User: Let's start with an isoleucine on a strand of the target, because the binder lays a strand of its own alongside it. What is the target, and what are we starting from?

Reply: The target is the HTH LytTR-type domain-containing protein from Tetragenococcus osmophilus; LytTR domains are known for binding DNA in bacterial gene regulation. The binder is an 87-residue minibinder. All structures and outcomes here are computed by a prediction model, not measured, and real binding may differ.

User: Here are both sequences.
Target: MIMVNMEEILAIEASKGVTKIYTKTKTYQTQTSLTYWQQKLDKQMFMRVHRSFVVKIDEIQEIQPWFNHTYRLTLTGDLKIPVSRSYLKSFREKVGI
Starting binder: SELEYLIEELKERAEKKGEIVIRVERGPKRGETYFVRLYFESGNFADISVRPSSVGRLFIADVFVFDKDGNFIKRLFILIPMERRRR

Predicted complex (target, then binder):
């Protein structure tokens, strides 16, 4: 069971049967699902952008148009995260692009 | 000032991408949106509109980059915190 300060969280990734929690200082691994984290986290601060990624909105530094009319995000710490096609409409509406 | 904060943040982001800002043109402010052009030592320039984001405590800069001849190179968005978080 992992206790992580939510103010330190940058993003959460489902990868290879585990969930990685990227923070400003280090990366944690847990067995709880991405869906669990999506539901637990404040939706005003976090949003899902890919089947495998939830990001903290205030930590997004750059949004780059990407292949197939998608986006690539750069977060604090140069963390690169894709916005997949299934999440484009919700992402654009939420960010206002 | 808010505009000068935004310009300084945009300069820093450009420097991280390997562009050195040599001149800034400040355009009119329309509503909550600032308009700025940055000229780079490379000869490229960026036309930028910066507005409050609808989400988070961020400004969003819509950035269009051109070469010295005015040919479009790329578009990106840069998100800038409304408050300076570190000095």
Which contacts does the starting binder make?

Reply: That isoleucine is target Ile63. Binder Phe77, on strand 5, pairs with it backbone to backbone and packs against it and target Ile97. Leu79, on the same strand, does likewise at target Gln61 and also packs on Ile60 and Ile63. On helix 1, Arg13 hydrogen-bonds to the backbone of Gln61 and Lys17 forms a salt bridge with Glu62. Arg51, Val55, Leu58 and Ile60 cover the target's Ile57-Asp58 and Lys94-Ile97 stretches. This is the first template.

User: If we introduce K17P and L79V, should we expect the binder to improve?

Reply: No, expect a steep decline in predicted binding, so the template stays. Lys17 had its salt bridge with target Glu62, and Leu79 its packing and strand pairing. In the variant, the model settles on no reliable placement for either new residue. Proline fits poorly within a helix, which may contribute, but the two substitutions can't be separated.

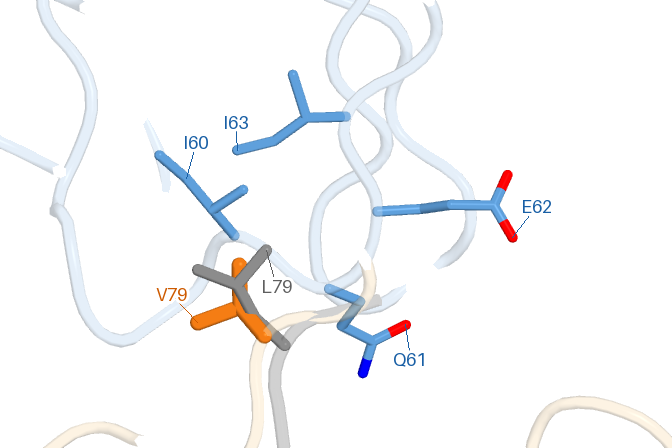
L79V on the binder, with the old side chain in gray, the new one in orange and target residues Ile60, Gln61, Glu62 and Ile63 in blue. Throughout, dashed lines are the polar contacts of just the one model drawn; the discussion ignores those that don't recur across predictions.

User: Now the loop facing the target's other edge: what are S53V and G56S likely to do to binding?

Reply: Likely nothing much: predicted binding is about the same, and the template is kept. Ser53 and Gly56 start with only marginal contact to target Val95 and Asp58. Val53 now packs on Val95, greasy against greasy, and Ser56 hydrogen-bonds to Asp58. Meanwhile, neighboring Val55 loses its packing on target Ile57, which may offset those gains.

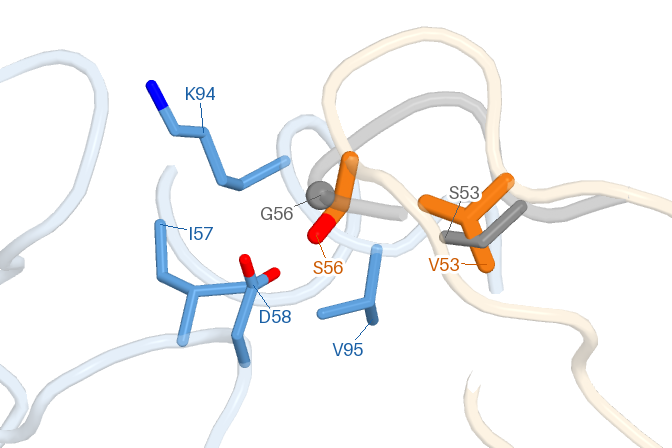
S53V and G56S on the binder's loop, near target residues Ile57, Asp58, Lys94 and Val95.

User: With respect to the target, does the variant with R13F and R57K bind more tightly than the template?

Reply: No; predicted binding is far weaker, and the template stands. Helix residue Arg13 gives up its hydrogen bond to the backbone of target Gln61, and Phe13 packs on Glu62 instead. An uncharged ring is probably a poor partner for that acid. In the loop, Arg57 was only grazing target Asp58, and Lys57 holds no lasting contact. The pair doesn't tell us which substitution costs more.

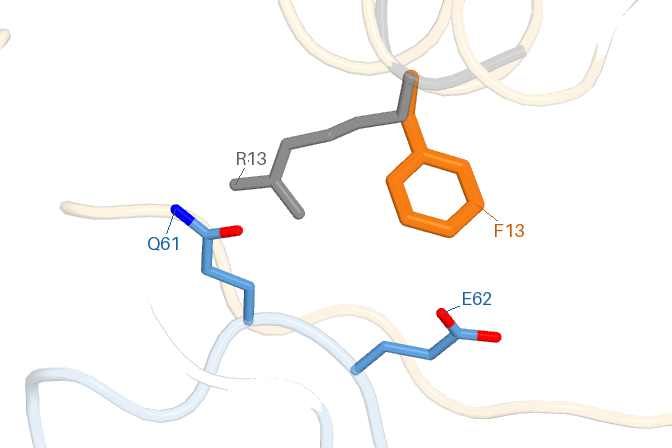
R13F on binder helix 1, beside target residues Gln61 and Glu62.

User: What is the expected binding outcome of R13S with F77Y, relative to the template?

Reply: Likely much impaired, by prediction, so the template carries on. Ser13 only grazes target Glu62 and no longer reaches the Gln61 backbone, plausibly because serine is so much shorter than arginine. Tyr77 keeps everything Phe77 had: the backbone pairing with target Ile63 and the packing on Ile63 and Ile97. Its contacts therefore give no sign of whether the added hydroxyl does harm.

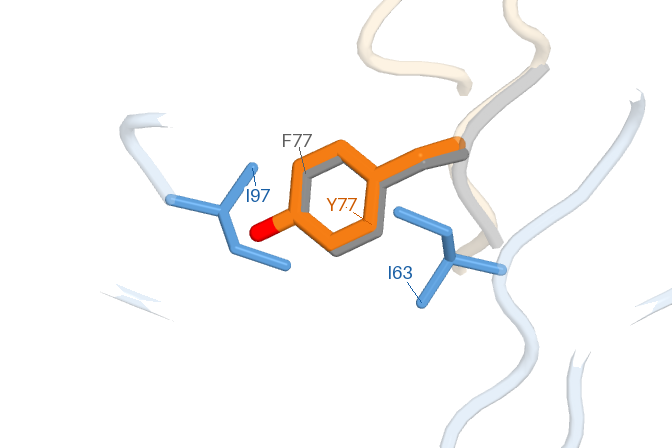
F77Y on binder strand 5, with target residues Ile63 and Ile97.

User: Please excuse the basic question, but what do K17V and L76R do to affinity for the target?

Reply: They reduce it, by prediction, and the template is unchanged. Val17 drops the salt bridge that Lys17 made with target Glu62 and finds no steady contact. Arg76, on strand 5, replaces it with a salt bridge to the same Glu62 and also packs on Gln64, where Leu76 packed on Glu62 alone. Nearby Ile78 gains packing on Glu62 too. On contacts alone this looks like a fair trade, so they don't explain the decline.

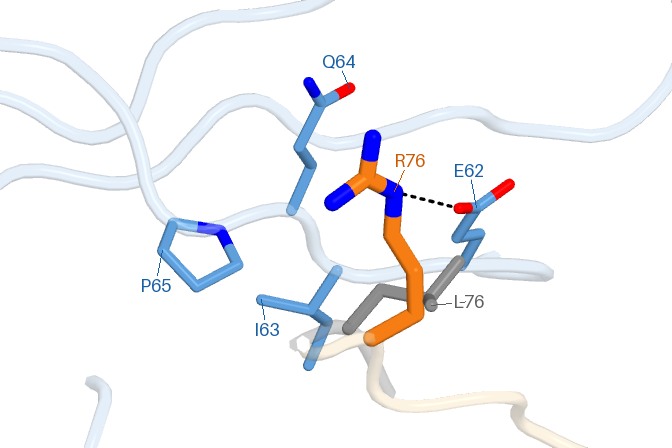
L76R on binder strand 5, facing target residues Glu62, Ile63, Gln64 and Pro65.

User: If we introduce R51Y and F77V, should we expect improvement?

Reply: No, expect a large predicted decline; the template remains. Tyr51, on strand 3, still hydrogen-bonds to the backbone of target Gly96, as Arg51 did. Val77 keeps the backbone pairing and packing at target Ile63 but loses Ile97. Valine is probably too small to cover both isoleucines, though the loss of Arg51's charge could matter as well.

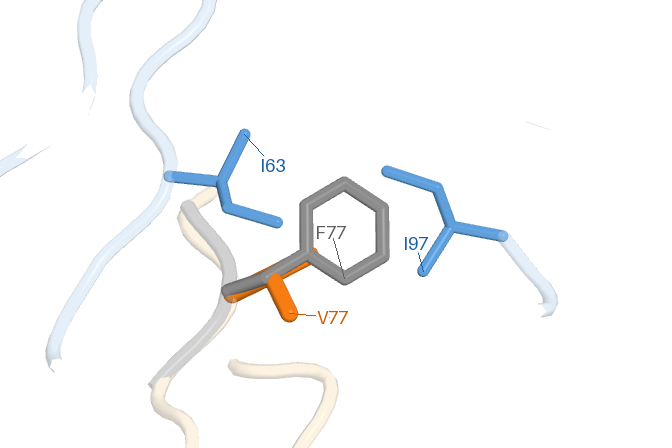
F77V on binder strand 5, with target residues Ile63 and Ile97.

User: What are F77Y and L79F, together on strand 5, likely to do to binding?

Reply: Likely diminish it severely, according to the model, so the template holds. Tyr77 again keeps all of Phe77's contacts. Phe79 keeps Leu79's backbone pairing with target Gln61 and its packing on Ile60, Gln61 and Ile63, and adds Val95. Nothing visible is lost, so the contacts don't account for the result.

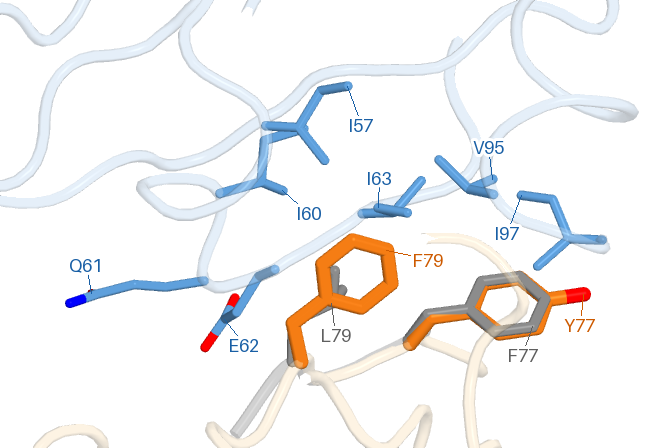
F77Y and L79F on binder strand 5, among target residues Ile57, Ile60, Gln61, Glu62, Ile63, Val95 and Ile97.

User: Does the variant with L79Y and R85E bind the target more tightly than the template?

Reply: No; predicted binding is far weaker, and the template is retained. Leu79 had its packing and strand pairing, while Arg85, in a loop, had a salt bridge with target Glu59. Neither new residue is placed with any confidence. Glu85 would set one negative charge near another, a likely penalty, but Tyr79 may be just as responsible.

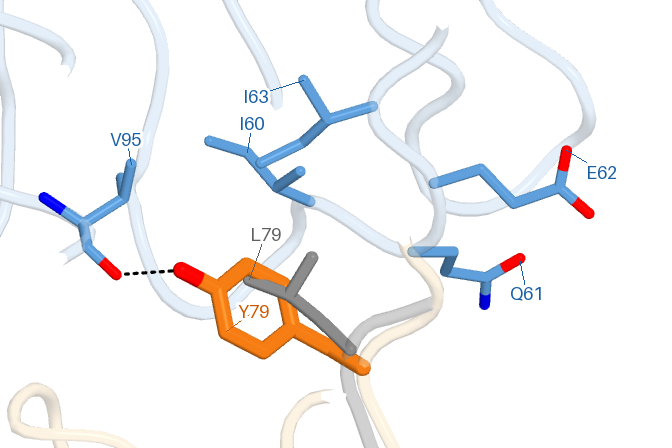
L79Y on binder strand 5, near target residues Ile60, Gln61, Glu62, Ile63 and Val95.

User: And the expected outcome of L76Y with F77I, relative to the template?

Reply: Likely far worse, by prediction; the template stays put. Tyr76 packs on target Glu62 just as Leu76 did. Ile77 keeps the pairing and packing at target Ile63 but loses Ile97, perhaps because it is smaller than phenylalanine. Elsewhere, Val55 no longer packs on target Ile57 and Lys94, and Leu79 swaps its packing on Gln61 for Val95.

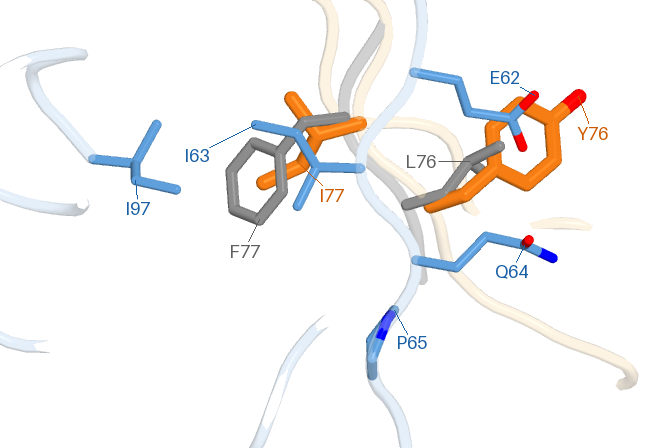
L76Y and F77I on binder strand 5, with target residues Glu62, Ile63, Gln64, Pro65 and Ile97.

User: A basic one again: what do R13Y and F77W do to affinity?

Reply: They lower it, in the model's estimate, and the template is kept. Tyr13 exchanges the hydrogen bond to the Gln61 backbone for a hydrogen bond and packing at target Glu62. Trp77 keeps Phe77's contacts and extends to target Pro65 and Tyr71. The extra contact brings no predicted benefit. Losing Arg13's positive charge beside an acidic residue may be part of the reason.

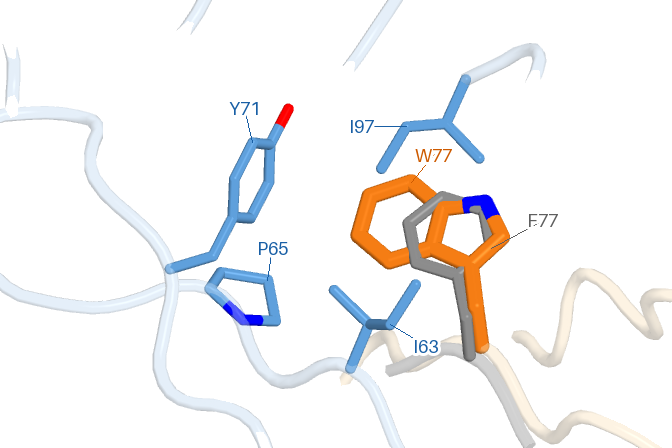
F77W on binder strand 5, with target residues Ile63, Pro65, Tyr71 and Ile97.

User: If we introduce K17H and L58F, should we expect the binder to improve?

Reply: Yes, improvement is predicted, and this variant becomes the new template. His17 replaces Lys17's salt bridge with a hydrogen bond to target Glu62 plus packing on it. On strand 4, Leu58 had packed on Asp58, a charged residue; Phe58 packs on Val95, a likelier match for a greasy ring. The gain comes despite Val55 losing its packing on target Ile57 and Lys94, and Leu79 its packing on Gln61. The credit belongs to the pair.

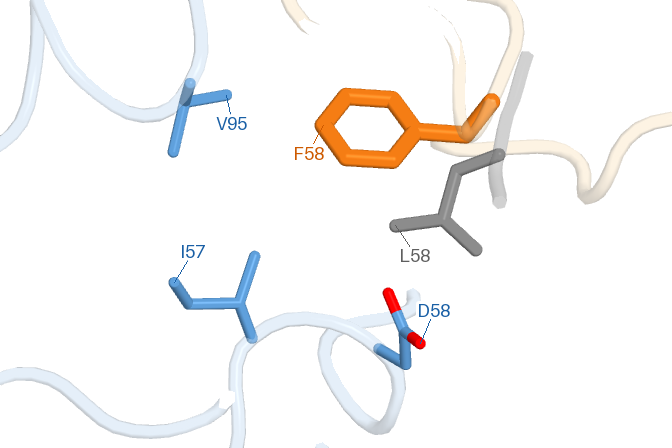
L58F on binder strand 4, with target residues Ile57, Asp58 and Val95.

User: From this new template, what are S54I and R57Q likely to do to binding?

Reply: Likely diminish it, by prediction, so the template with His17 and Phe58 stays. Arg57 now has a salt bridge with target Asp58, and uncharged Gln57 can't make one; it merely grazes that residue. Ile54 has no steady contact, where Ser54 just touched Gly96. Neighboring Ser53 also loses its hydrogen bond to the backbone of Val95. The lost charge pairing is a reasonable suspect.

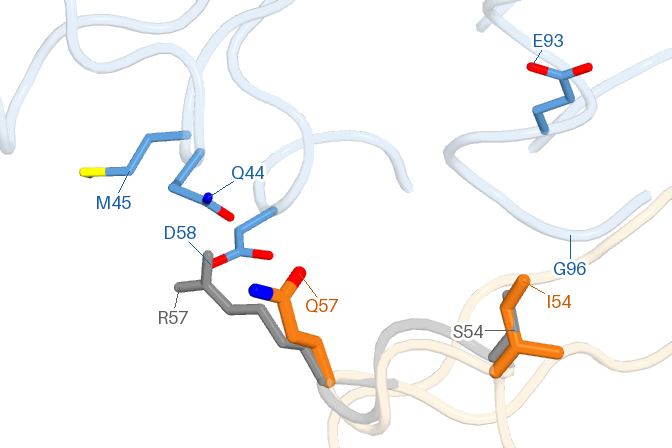
S54I and R57Q on the binder's loop, near target residues Gln44, Met45, Asp58, Glu93 and Gly96.

User: Does the variant with V55L and R75F bind more tightly than the template?

Reply: Yes, it is predicted to bind more tightly, and it becomes the template. In the loop, Val55 barely met target Lys94; Leu55, which is longer, packs on it. On strand 5, Arg75 barely met Pro65, while Phe75 packs on it, a sensible pairing of nonpolar surfaces. Arg57 also gains a hydrogen bond to the backbone of Gln44 and packing on Met45, and Phe58 adds Ile57. Ser53's hydrogen bond to the Val95 backbone is lost. Again, the two substitutions share the credit.

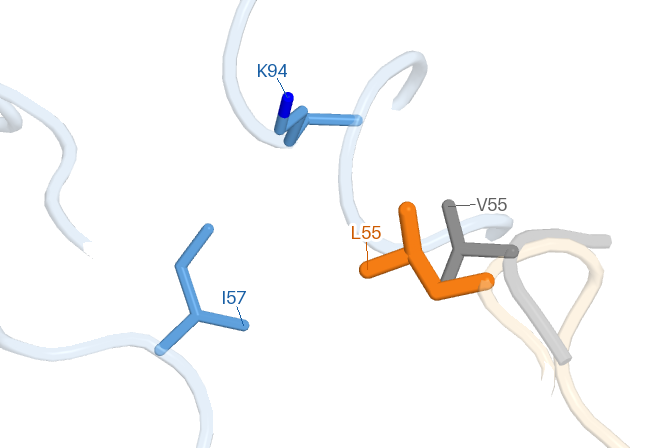
V55L on the binder's loop, with target residues Ile57 and Lys94.

User: What is the expected outcome of F58L with I60V, both on strand 4, relative to the template?

Reply: Likely impaired, by prediction; the template is unchanged. Phe58 packs on target Ile57 and Val95, but Leu58 only skims Ile57 and Asp58. Ile60 packs on Val95 and Ile97, and Val60 just brushes them. Both side chains shrink, which probably leaves this greasy patch poorly filled. Ser54 gains a hydrogen bond to the Lys94 backbone and Leu79 gains packing on Val95, while Arg57 loses Met45.

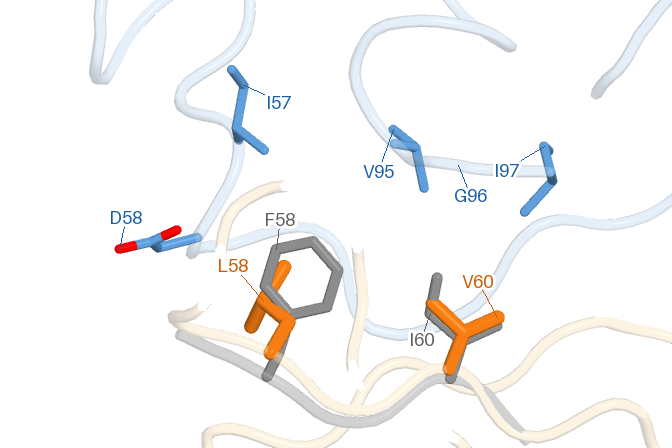
F58L and I60V on binder strand 4, with target residues Ile57, Asp58, Val95, Gly96 and Ile97.

User: What do F75L and F77Q do to affinity for the target?

Reply: They reduce it drastically, by prediction, so the template stays. Phe75 had packed on target Pro65, and Phe77 had paired with Ile63 and packed on Ile63 and Ile97. The model can't place either replacement dependably. Gln77 puts a polar side chain where the target offers two isoleucines, a probable mismatch, though Leu75 can't be cleared.

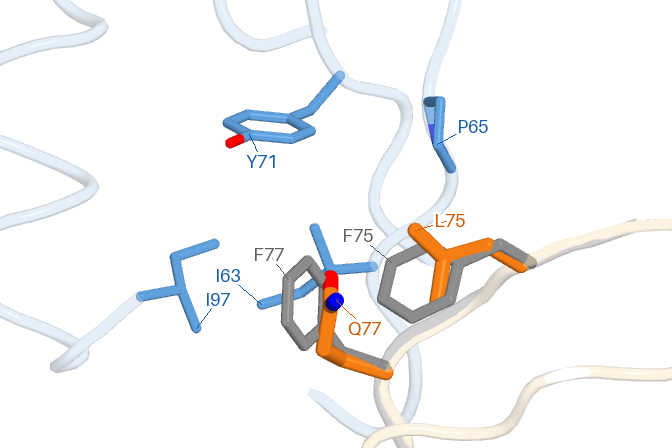
F75L and F77Q on binder strand 5, with target residues Ile63, Pro65, Tyr71 and Ile97.

User: If we introduce R13Y and F75K, should we expect improvement?

Reply: No, expect a large predicted decline; the template holds. Tyr13 again trades the Gln61 backbone for a hydrogen bond and packing at target Glu62, and His17 loses both of its own contacts there. The two may be competing for the same acid. Lys75 barely meets Pro65, where a charged side chain has little to gain. Ile60 picks up packing on Gly96, evidently not enough to compensate.

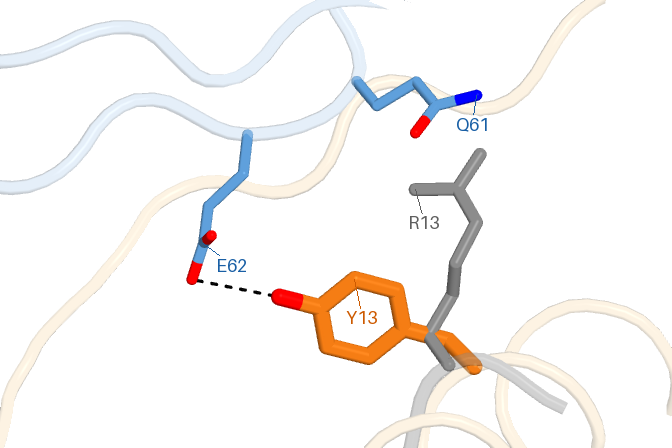
R13Y on binder helix 1, beside target residues Gln61 and Glu62.

User: So which design ends up as the overall best?

Reply: The one carrying K17H, L58F, V55L and R75F, which is predicted to bind far better than the starting binder.
Final binder: SELEYLIEELKERAEKHGEIVIRVERGPKRGETYFVRLYFESGNFADISVRPSSLGRFFIADVFVFDKDGNFIKFLFILIPMERRRR

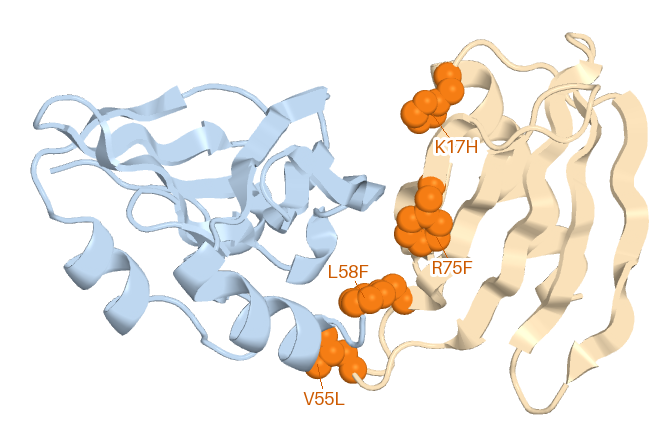
The whole final complex, with the target in pale blue, the binder in pale orange and the side chains that differ from the start as orange spheres.

User: What, then, does this target want from a binder?

Reply: The predictions favor a strand laid along target Gln61 to Ile63, with greasy side chains facing the isoleucines. Phe77 is the centerpiece: tyrosine, tryptophan, valine, isoleucine and glutamine all appear in variants that fare worse, though always beside a second substitution. Leu79 shows the same pattern against valine, phenylalanine and tyrosine. At 75, phenylalanine suits Pro65, and variants with leucine or lysine there fall well behind.

Helix 1 calls for polar side chains. Arg13, reaching the Gln61 backbone, is favored over phenylalanine, serine and tyrosine. At 17, histidine meets Glu62 in the best design, while proline and valine appear only in losing pairs.

At the other edge, the predictions favor Phe58 and Ile60 against Ile57, Val95 and Ile97, Leu55 against Lys94, and a positively charged Arg57 beside Asp58. Arg51 holds the Gly96 backbone, but its one replacement came alongside a change at Phe77, so its own worth is unclear.

What to avoid, then, is shrinking the greasy side chains, putting polar ones against the isoleucines, or giving up arginines that face acids or backbone. Added contacts alone are no guarantee: Trp77 and Arg76 both gained some in variants predicted to be weaker. Since the substitutions came in pairs, testing them singly would show which ones matter.